# Designing a minibinder for proteasome assembly chaperone 3

The target is proteasome assembly chaperone 3 from Ostreococcus.

Target sequence: MFPPRSGACACEIASVHTEFLITEYTDRVLVVATQIGKLGTVYHLRRDVPGELSLQRADADALADDEGLARCETLIGRRDDATLDACARRIGEVLFARGLEKPIVCALGLRSGCGLEAKRAVASTAIERASELLGIAQ

Starting binder: RRRARLYPFSGPDGTELYAVADRDDERQLFLERLPDGRALVIRFDPESGELVREEISEEEFEAEIRRYFQ

Backbone model:
Amino acid sequence: MFPPRSGACACEIASVHTEFLITEYTDRVLVVATQIGKLGTVYHLRRDVPGELSLQRADADALADDEGLARCETLIGRRDDATLDACARRIGEVLFARGLEKPIVCALGLRSGCGLEAKRAVASTAIERASELLGIAQ
Amino acid sequence: RRRARLYPFSGPDGTELYAVADRDDERQLFLERLPDGRALVIRFDPESGELVREEISEEEFEAEIRRYFQ
């Protein structure tokens, strides 16, 4: 089967209907989680450069503060939402730690009332669904 | 002011993925071009309330692309 593998599901997170879509391409993975009928903010997540001090790059201070192995760039949407940024970085960090070597395009469309705990649940669900599709260990 | 953004993500033999949004983020979608030439869209369907991934015609794909680059 050469078409990209794709899986979709929906669940309630903090009593809000949330749609997930994961698609694996040859050279990247798409992760979508939305509560608002829009893609929301679209991030490009990359595994950090393997060098010991790659965190010293131009944007490295923000990444170093997050303690993650993920570089995160906002492609579409607002760039001033730190907790949403952290949600996306968490998805990338965990998937990269589990062995994903492909970059991720991550779209998060969460409602304005989505608190930190709900964002954590969104990230956890996205991580588990992506891991299942990709066949990578928890 | 930019009407849309198009971010092509492709590998040598992979599906082309386009992340597309208008200036106000009111219309957002992904467009896919599969290696066999088929075109797909990923969008929220307001009628069903579901996120859908479905095949579209070449004319529809071109219309979506043109909409964002007028």
């Amino acid at each position: 089967m050469f078409p990209p593998r794709s899986g979709a599901c929906a669940c309630e997170i903090a009593s809000v209907h949330t749609e997930f879509l994961i698609t694996e391409y040859t050279d990247r993975v798409l992760v979508v989680a939305t509560q608002i009928g829009k893609l929301g903010t679209v991030y490009h997540l990359r595994r950090d450069v393997p060098g010991e001090l790659s965190l010293q790059r131009a944007d490295a201070d923000a990444l170093a503060d997050d303690e993650g192995l993920a570089r995160c760039e906002t492609l579409i949407g607002r760039r001033d939402d730190a907790t949403l940024d952290a949600c996306a970085r968490r998805i990338g960090e965990v998937l990269f730690a589990r062995g994903l070597e492909k970059p991720i395009v991550c779209a998060l469309g969460l409602r304005s009332g989505c608190g930190l705990e709900a964002k954590r649940a969104v990230a956890s669900t996205a991580i588990e669904r992506a891991s299942e599709l990709l066949g990578i260990a928890q | 002011r930019r009407r849309a953004r198009l971010y092509p993500f492709s590998g040598p033999d992979g599906t082309e993925l386009y992340a597309v949004a208008d200036r106000d983020d009111e219309r957002q979608l992904f467009l896919e071009r599969l290696p066999d030439g088929r075109a797909l869209v990923i969008r929220f369907d307001p009628e069903s309330g579901e996120l859908v991934r479905e095949e579209i015609s070449e004319e529809e794909f071109e219309a979506e692309i043109r909409r964002y680059f007028q």

Every structure and binding outcome here comes from prediction rather than measurement.

## Candidate 1

Problem: How do the binder mutations V20R, E32S and F44Y, in strands 2, 3 and 4, affect binding?

Solution: Predicted binding is weaker. In the parent sequence, E32 hydrogen-bonds to target Y25, F44 rests on target G37, and V20 grazes target I76. Serine may be too short to reach the tyrosine, but the candidate cannot be placed reliably, so its contacts are unknown.

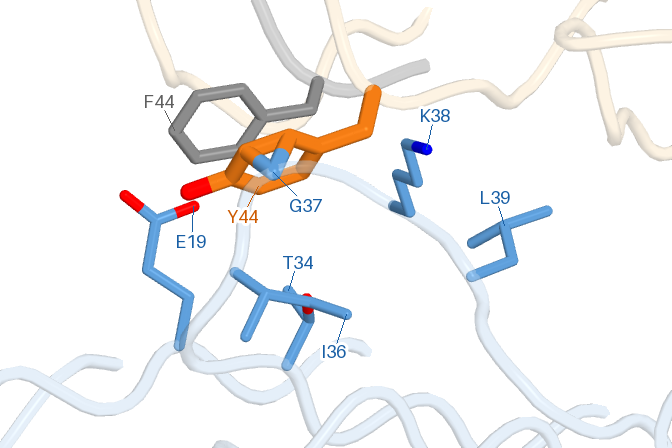
F44Y near target I36, G37 and K38, with the old side chain gray, the new one orange and target residues blue. Only one of the repeated predictions is pictured each time, with dashes for its possible hydrogen bonds; the discussion ignores those that don't recur across predictions.

## Candidate 2

Problem: What does L29S, in strand 3, do alone?

Solution: Expected affinity is about the same, and the parent sequence stays. Leucine and serine both only brush target L39, suggesting that this side chain contributes little.

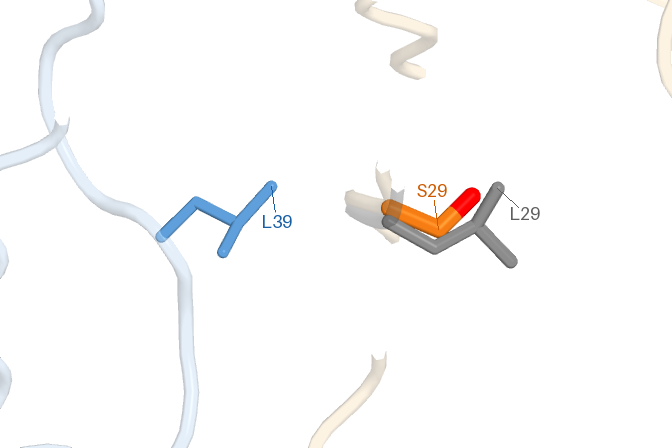
L29S beside target L39.

## Candidate 3

Problem: What follows from L17D, E32R and R53Q, in strands 2, 3 and 5?

Solution: The set is expected to reduce affinity and is dropped. Originally, L17 lies against target Y25, R28 and V105, and R53 meets target S6. No dependable complex emerges. Possible costs include burying aspartate's charge and losing the hydrogen bond from E32 to target Y25.

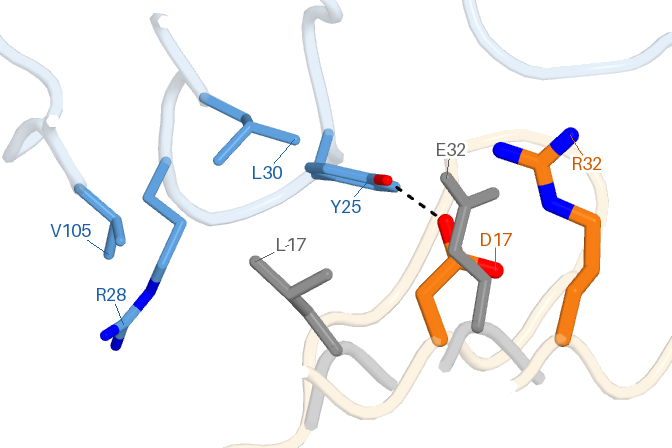
L17D and E32R with target Y25, R28, L30 and V105.

## Candidate 4

Problem: Do L17F in strand 2 and L51H in strand 5 help or hurt?

Solution: They are expected to hurt. In the parent sequence, which stays, L51 makes a backbone hydrogen bond to target E19 and contacts target L21 and V32. Polar histidine may suit that greasy patch poorly, and phenylalanine may crowd target Y25, though the new arrangement is uncertain.

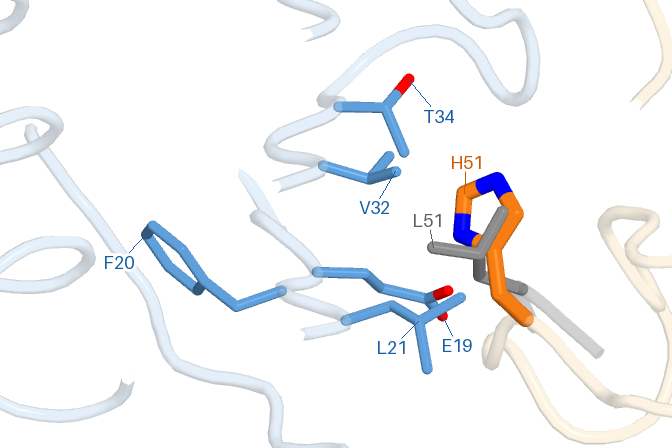
L51H among target E19, L21, V32 and T34.

## Candidate 5

Problem: How does the binder fare with R5L, A19V and F30L, in strands 1 to 3?

Solution: Modelled binding weakens, so none is kept. Binder F30 normally covers a hydrophobic patch of target L30, L39, V42, V105 and A107, which leucine may fill less well. R5 hydrogen-bonds to the backbone of target L75, while A19 skims target V42 and I76. Without a reliable new structure, the cause remains open.

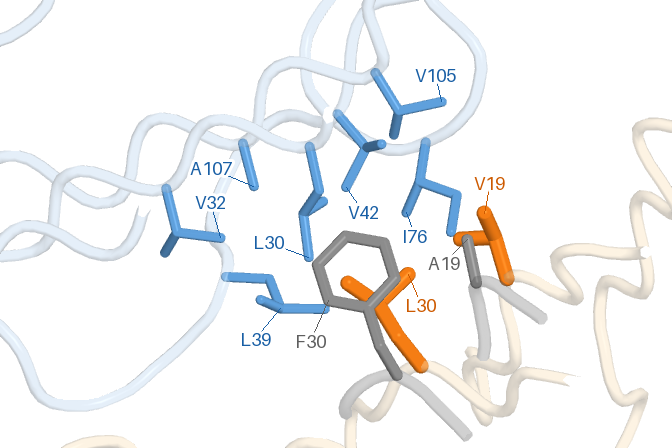
F30L and A19V with target L30, L39, V42, I76 and V105.

## Candidate 6

Problem: What is the effect of F44L and L51A, in strands 4 and 5?

Solution: Predicted binding is weaker, and the pair is discarded. The binder's position is unresolved, but alanine probably cannot reproduce leucine's contact with target L21 and V32. Any effect of replacing F44 beside target G37 cannot be separated out.

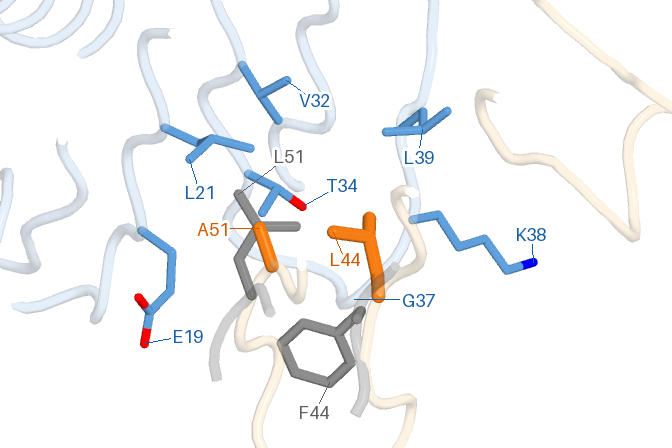
F44L and L51A near target L21, V32 and G37.

## Candidate 7

Problem: How do L17V and E32A, in strands 2 and 3, compare with the parent sequence?

Solution: They are expected to reduce affinity and are left behind. Both original residues touch target Y25. Shorter side chains may leave its ring uncovered, and alanine's methyl cannot hydrogen-bond, although no trustworthy model confirms this explanation.

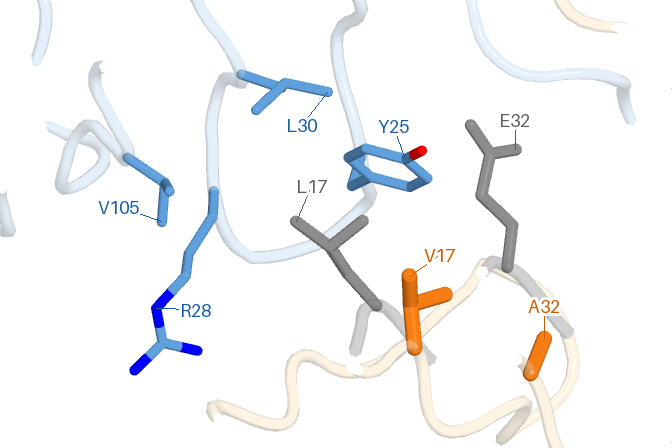
L17V and E32A around target Y25, R28 and V105.

## Candidate 8

Problem: What happens with F9V in strand 1 and F30I in strand 3?

Solution: Computed affinity falls, so the parent sequence stands. Its F9 nestles against target R28, H44, L75 and V105, and its F30 covers the adjoining hydrophobic patch. Smaller, branched side chains plausibly leave gaps, but this candidate has no well-defined placement.

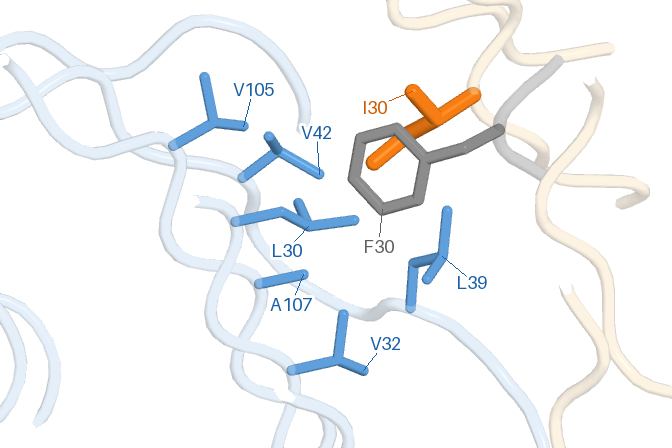
F30I facing target L30, L39, V42, V105 and A107.

## Candidate 9

Problem: What does R27A, in strand 3, change?

Solution: Predicted binding is far stronger, and this becomes the parent sequence. R27 has no stable target contact, whereas A27 sits against target L39 and forms backbone-to-backbone hydrogen bonds with target L39 and G40. Binder D22 gains a salt bridge to target K38, and binder D25 bonds to the backbone of target G77. Some contacts go: Q28 with target L39, and R5 with target I76. Removing the bulky arginine may let the two backbones approach and pair.

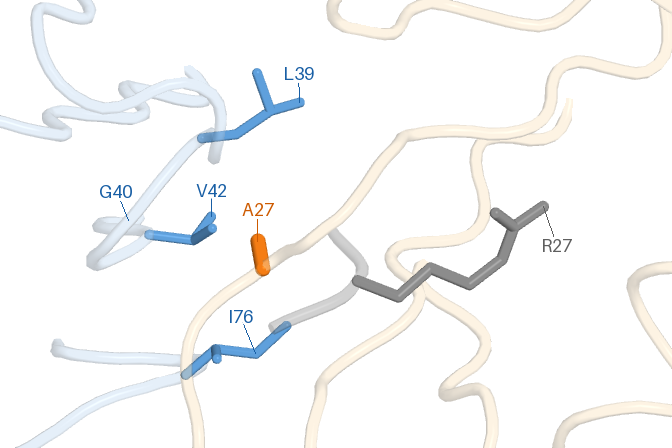
R27A near target L39, G40, V42 and I76, with the old binder laid onto the new pose.

## Candidate 10

Problem: What comes of adding Q28E and I42V, in strands 3 and 4?

Solution: The pair is expected to enhance affinity and is carried forward. Binder position 28 trades contact with target K38 for a light touch on target L39, while valine, like isoleucine, meets target L21. These contacts do not explain the gain.

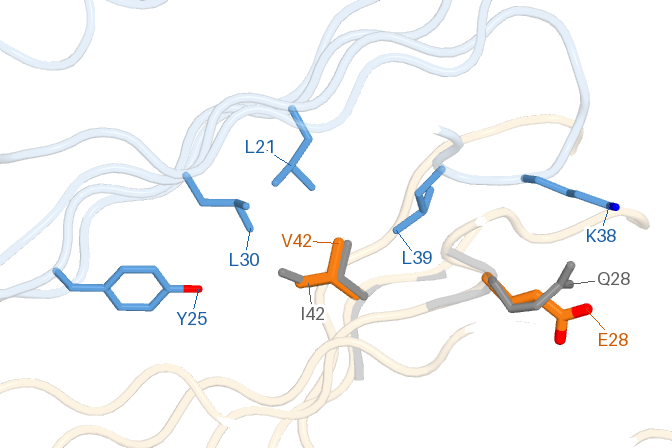
I42V and Q28E with target L21, K38 and L39.

## Candidate 11

Problem: How does binding respond to R5E and Y7V, both in strand 1?

Solution: Predicted affinity is essentially unchanged, and neither is adopted. Binder position 5 has no lasting contact before or after. Y7 leans on target I76, whereas valine only grazes target L75, and binder G11 loses its bond to target D27. Those contacts appear dispensable here.

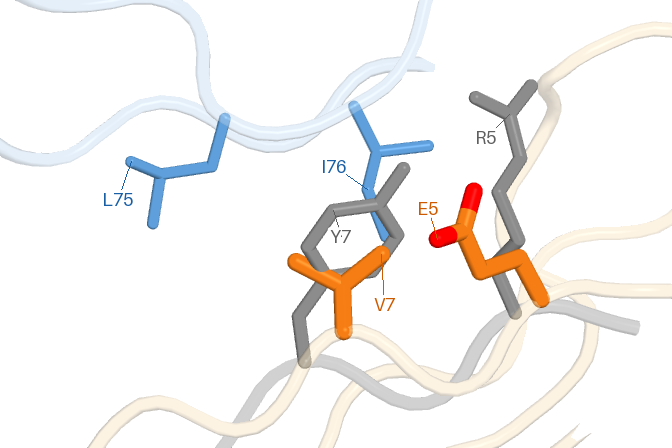
Y7V and R5E near target L75 and I76.

## Candidate 12

Problem: What results from P12T in a loop, L29M in strand 3 and E50R in strand 5?

Solution: Predicted binding is stronger, and all three join the parent sequence. Proline merely touches target D27, while threonine hydrogen-bonds to it through both backbone and side chain. R50 replaces a like charge beside target E19 with a salt bridge. Either change could account for the gain; M29, like leucine, hardly reaches target L39.

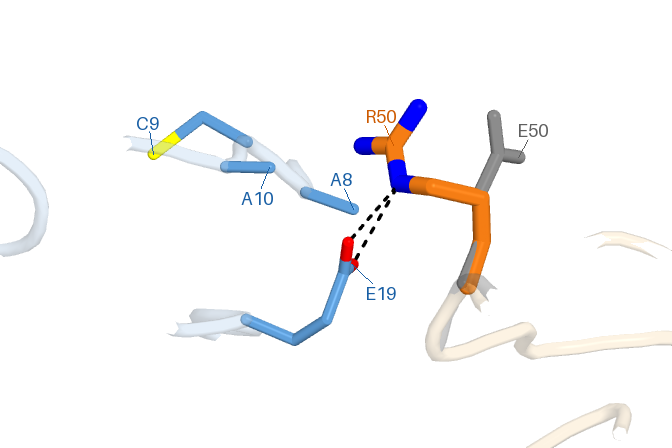
E50R with target A8, C9, A10 and E19.

## Candidate 13

Problem: Do S10Y in strand 1, D13H in a loop and E26Y in strand 3 help or hurt?

Solution: Together they are expected to hurt and are rejected. H13 lacks aspartate's hydrogen bond to target T26. Y26 rests on target G40 but gives up the salt bridge to target K38, and binder A27 loses contact with target I76. Position 10 stays marginal to target R28, so the losses elsewhere seem likelier causes.

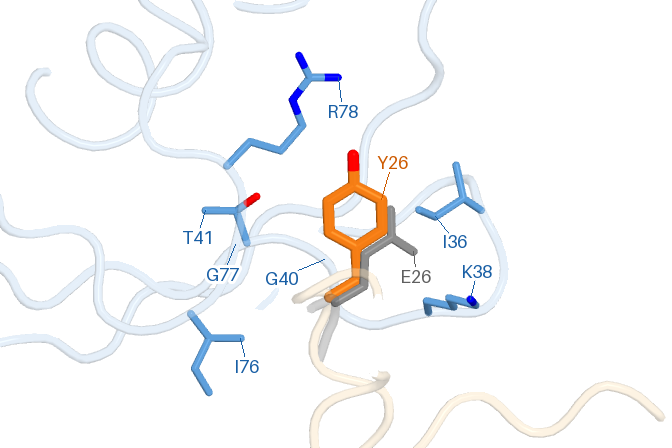
E26Y near target K38, G40, I76 and G77.

## Candidate 14

Problem: What do P8H, V20I and F44V, in strands 1, 2 and 4, bring?

Solution: They are expected to enhance affinity and are retained. Binder position 8 still makes no steady contact, I20 just reaches target I76, and V44 preserves contact with target G37. Binder E26 now meets target G40 but loses its salt bridge, and F9 loses its backbone bond to target R28. The contacts offer no clear reason for the improvement.

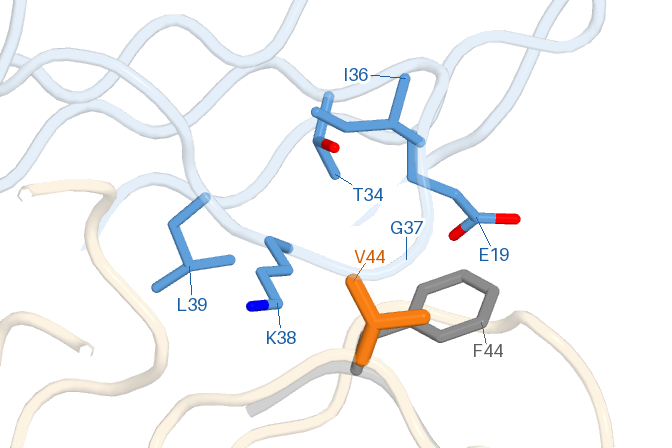
F44V beside target I36, G37 and K38.

## Candidate 15

Problem: Where do E32K, V42L and R50Y, in strands 3 to 5, leave the binder?

Solution: Predicted binding is far weaker, so the parent sequence remains. K32 still touches target Y25 but lacks the hydrogen bond, L42 stays on target L21, and Y50 meets target H17 and E19, which R50 by now only brushes. Despite some new contacts elsewhere, binder F9, L17 and L34 lose target H44, Y25 and P4, respectively. Disruption around target Y25 is a plausible cause: every candidate replacing E32 fares worse, though none changes it alone.

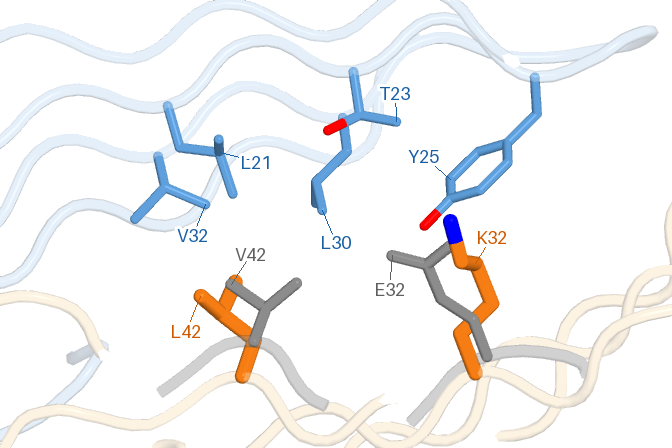
V42L and E32K with target L21, T23 and Y25.

## Candidate 16

Problem: What is the effect of R23E in a loop and E54R in strand 5?

Solution: Expected affinity holds roughly level, and neither mutation is kept. Neither position engages the target steadily with either charge, which may explain the tolerance. Binder E28 gains contact with target K38, while F9 loses target H44.

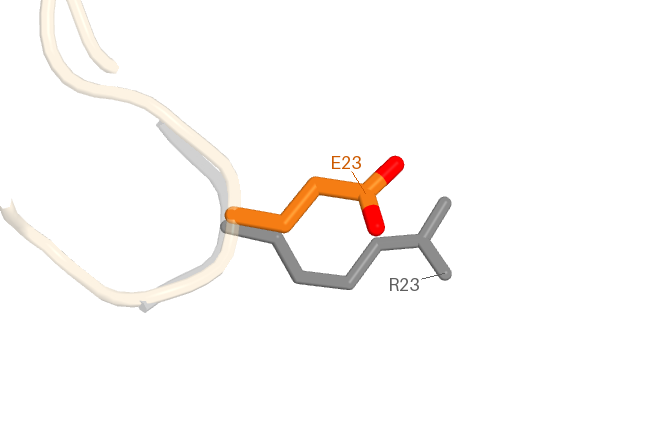
R23E, with no target residue close enough to be drawn.

## What this target wants

Candidate 14 is the best design, with a confidently modelled interface and far stronger predicted binding than the start. It carries P8H, P12T, V20I, R27A, Q28E, L29M, I42V, F44V and E50R.

Final sequence: RRRARLYHFSGTDGTELYAIADRDDEAEMFLERLPDGRALVVRVDPESGRLVREEISEEEFEAEIRRYFQ

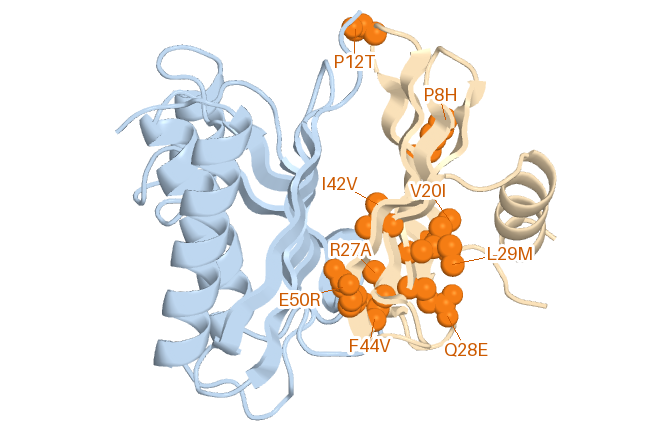
The final complex, with the target pale blue, the binder pale orange and side chains that differ from the start as orange spheres.

The predictions most clearly favor alanine over arginine at binder position 27, where the backbone pairs with target L39 and G40. This is the only gain traced to a single mutation.

Judging from combined mutations, they also favor aromatic F9 and F30 on the hydrophobic face around target V105, leucine at 51 against target L21 and V32, and L17 with hydrogen-bonding E32 at target Y25. At the rim, polar T12 and D13 suit target D27 and T26, and acidic D22 and E26 suit target K38. Valine suffices at binder positions 42 and 44.

The predictions argue against shrinking the central hydrophobic side chains or making them polar, replacing L17 or E32, and removing the acids at 13 and 26 together.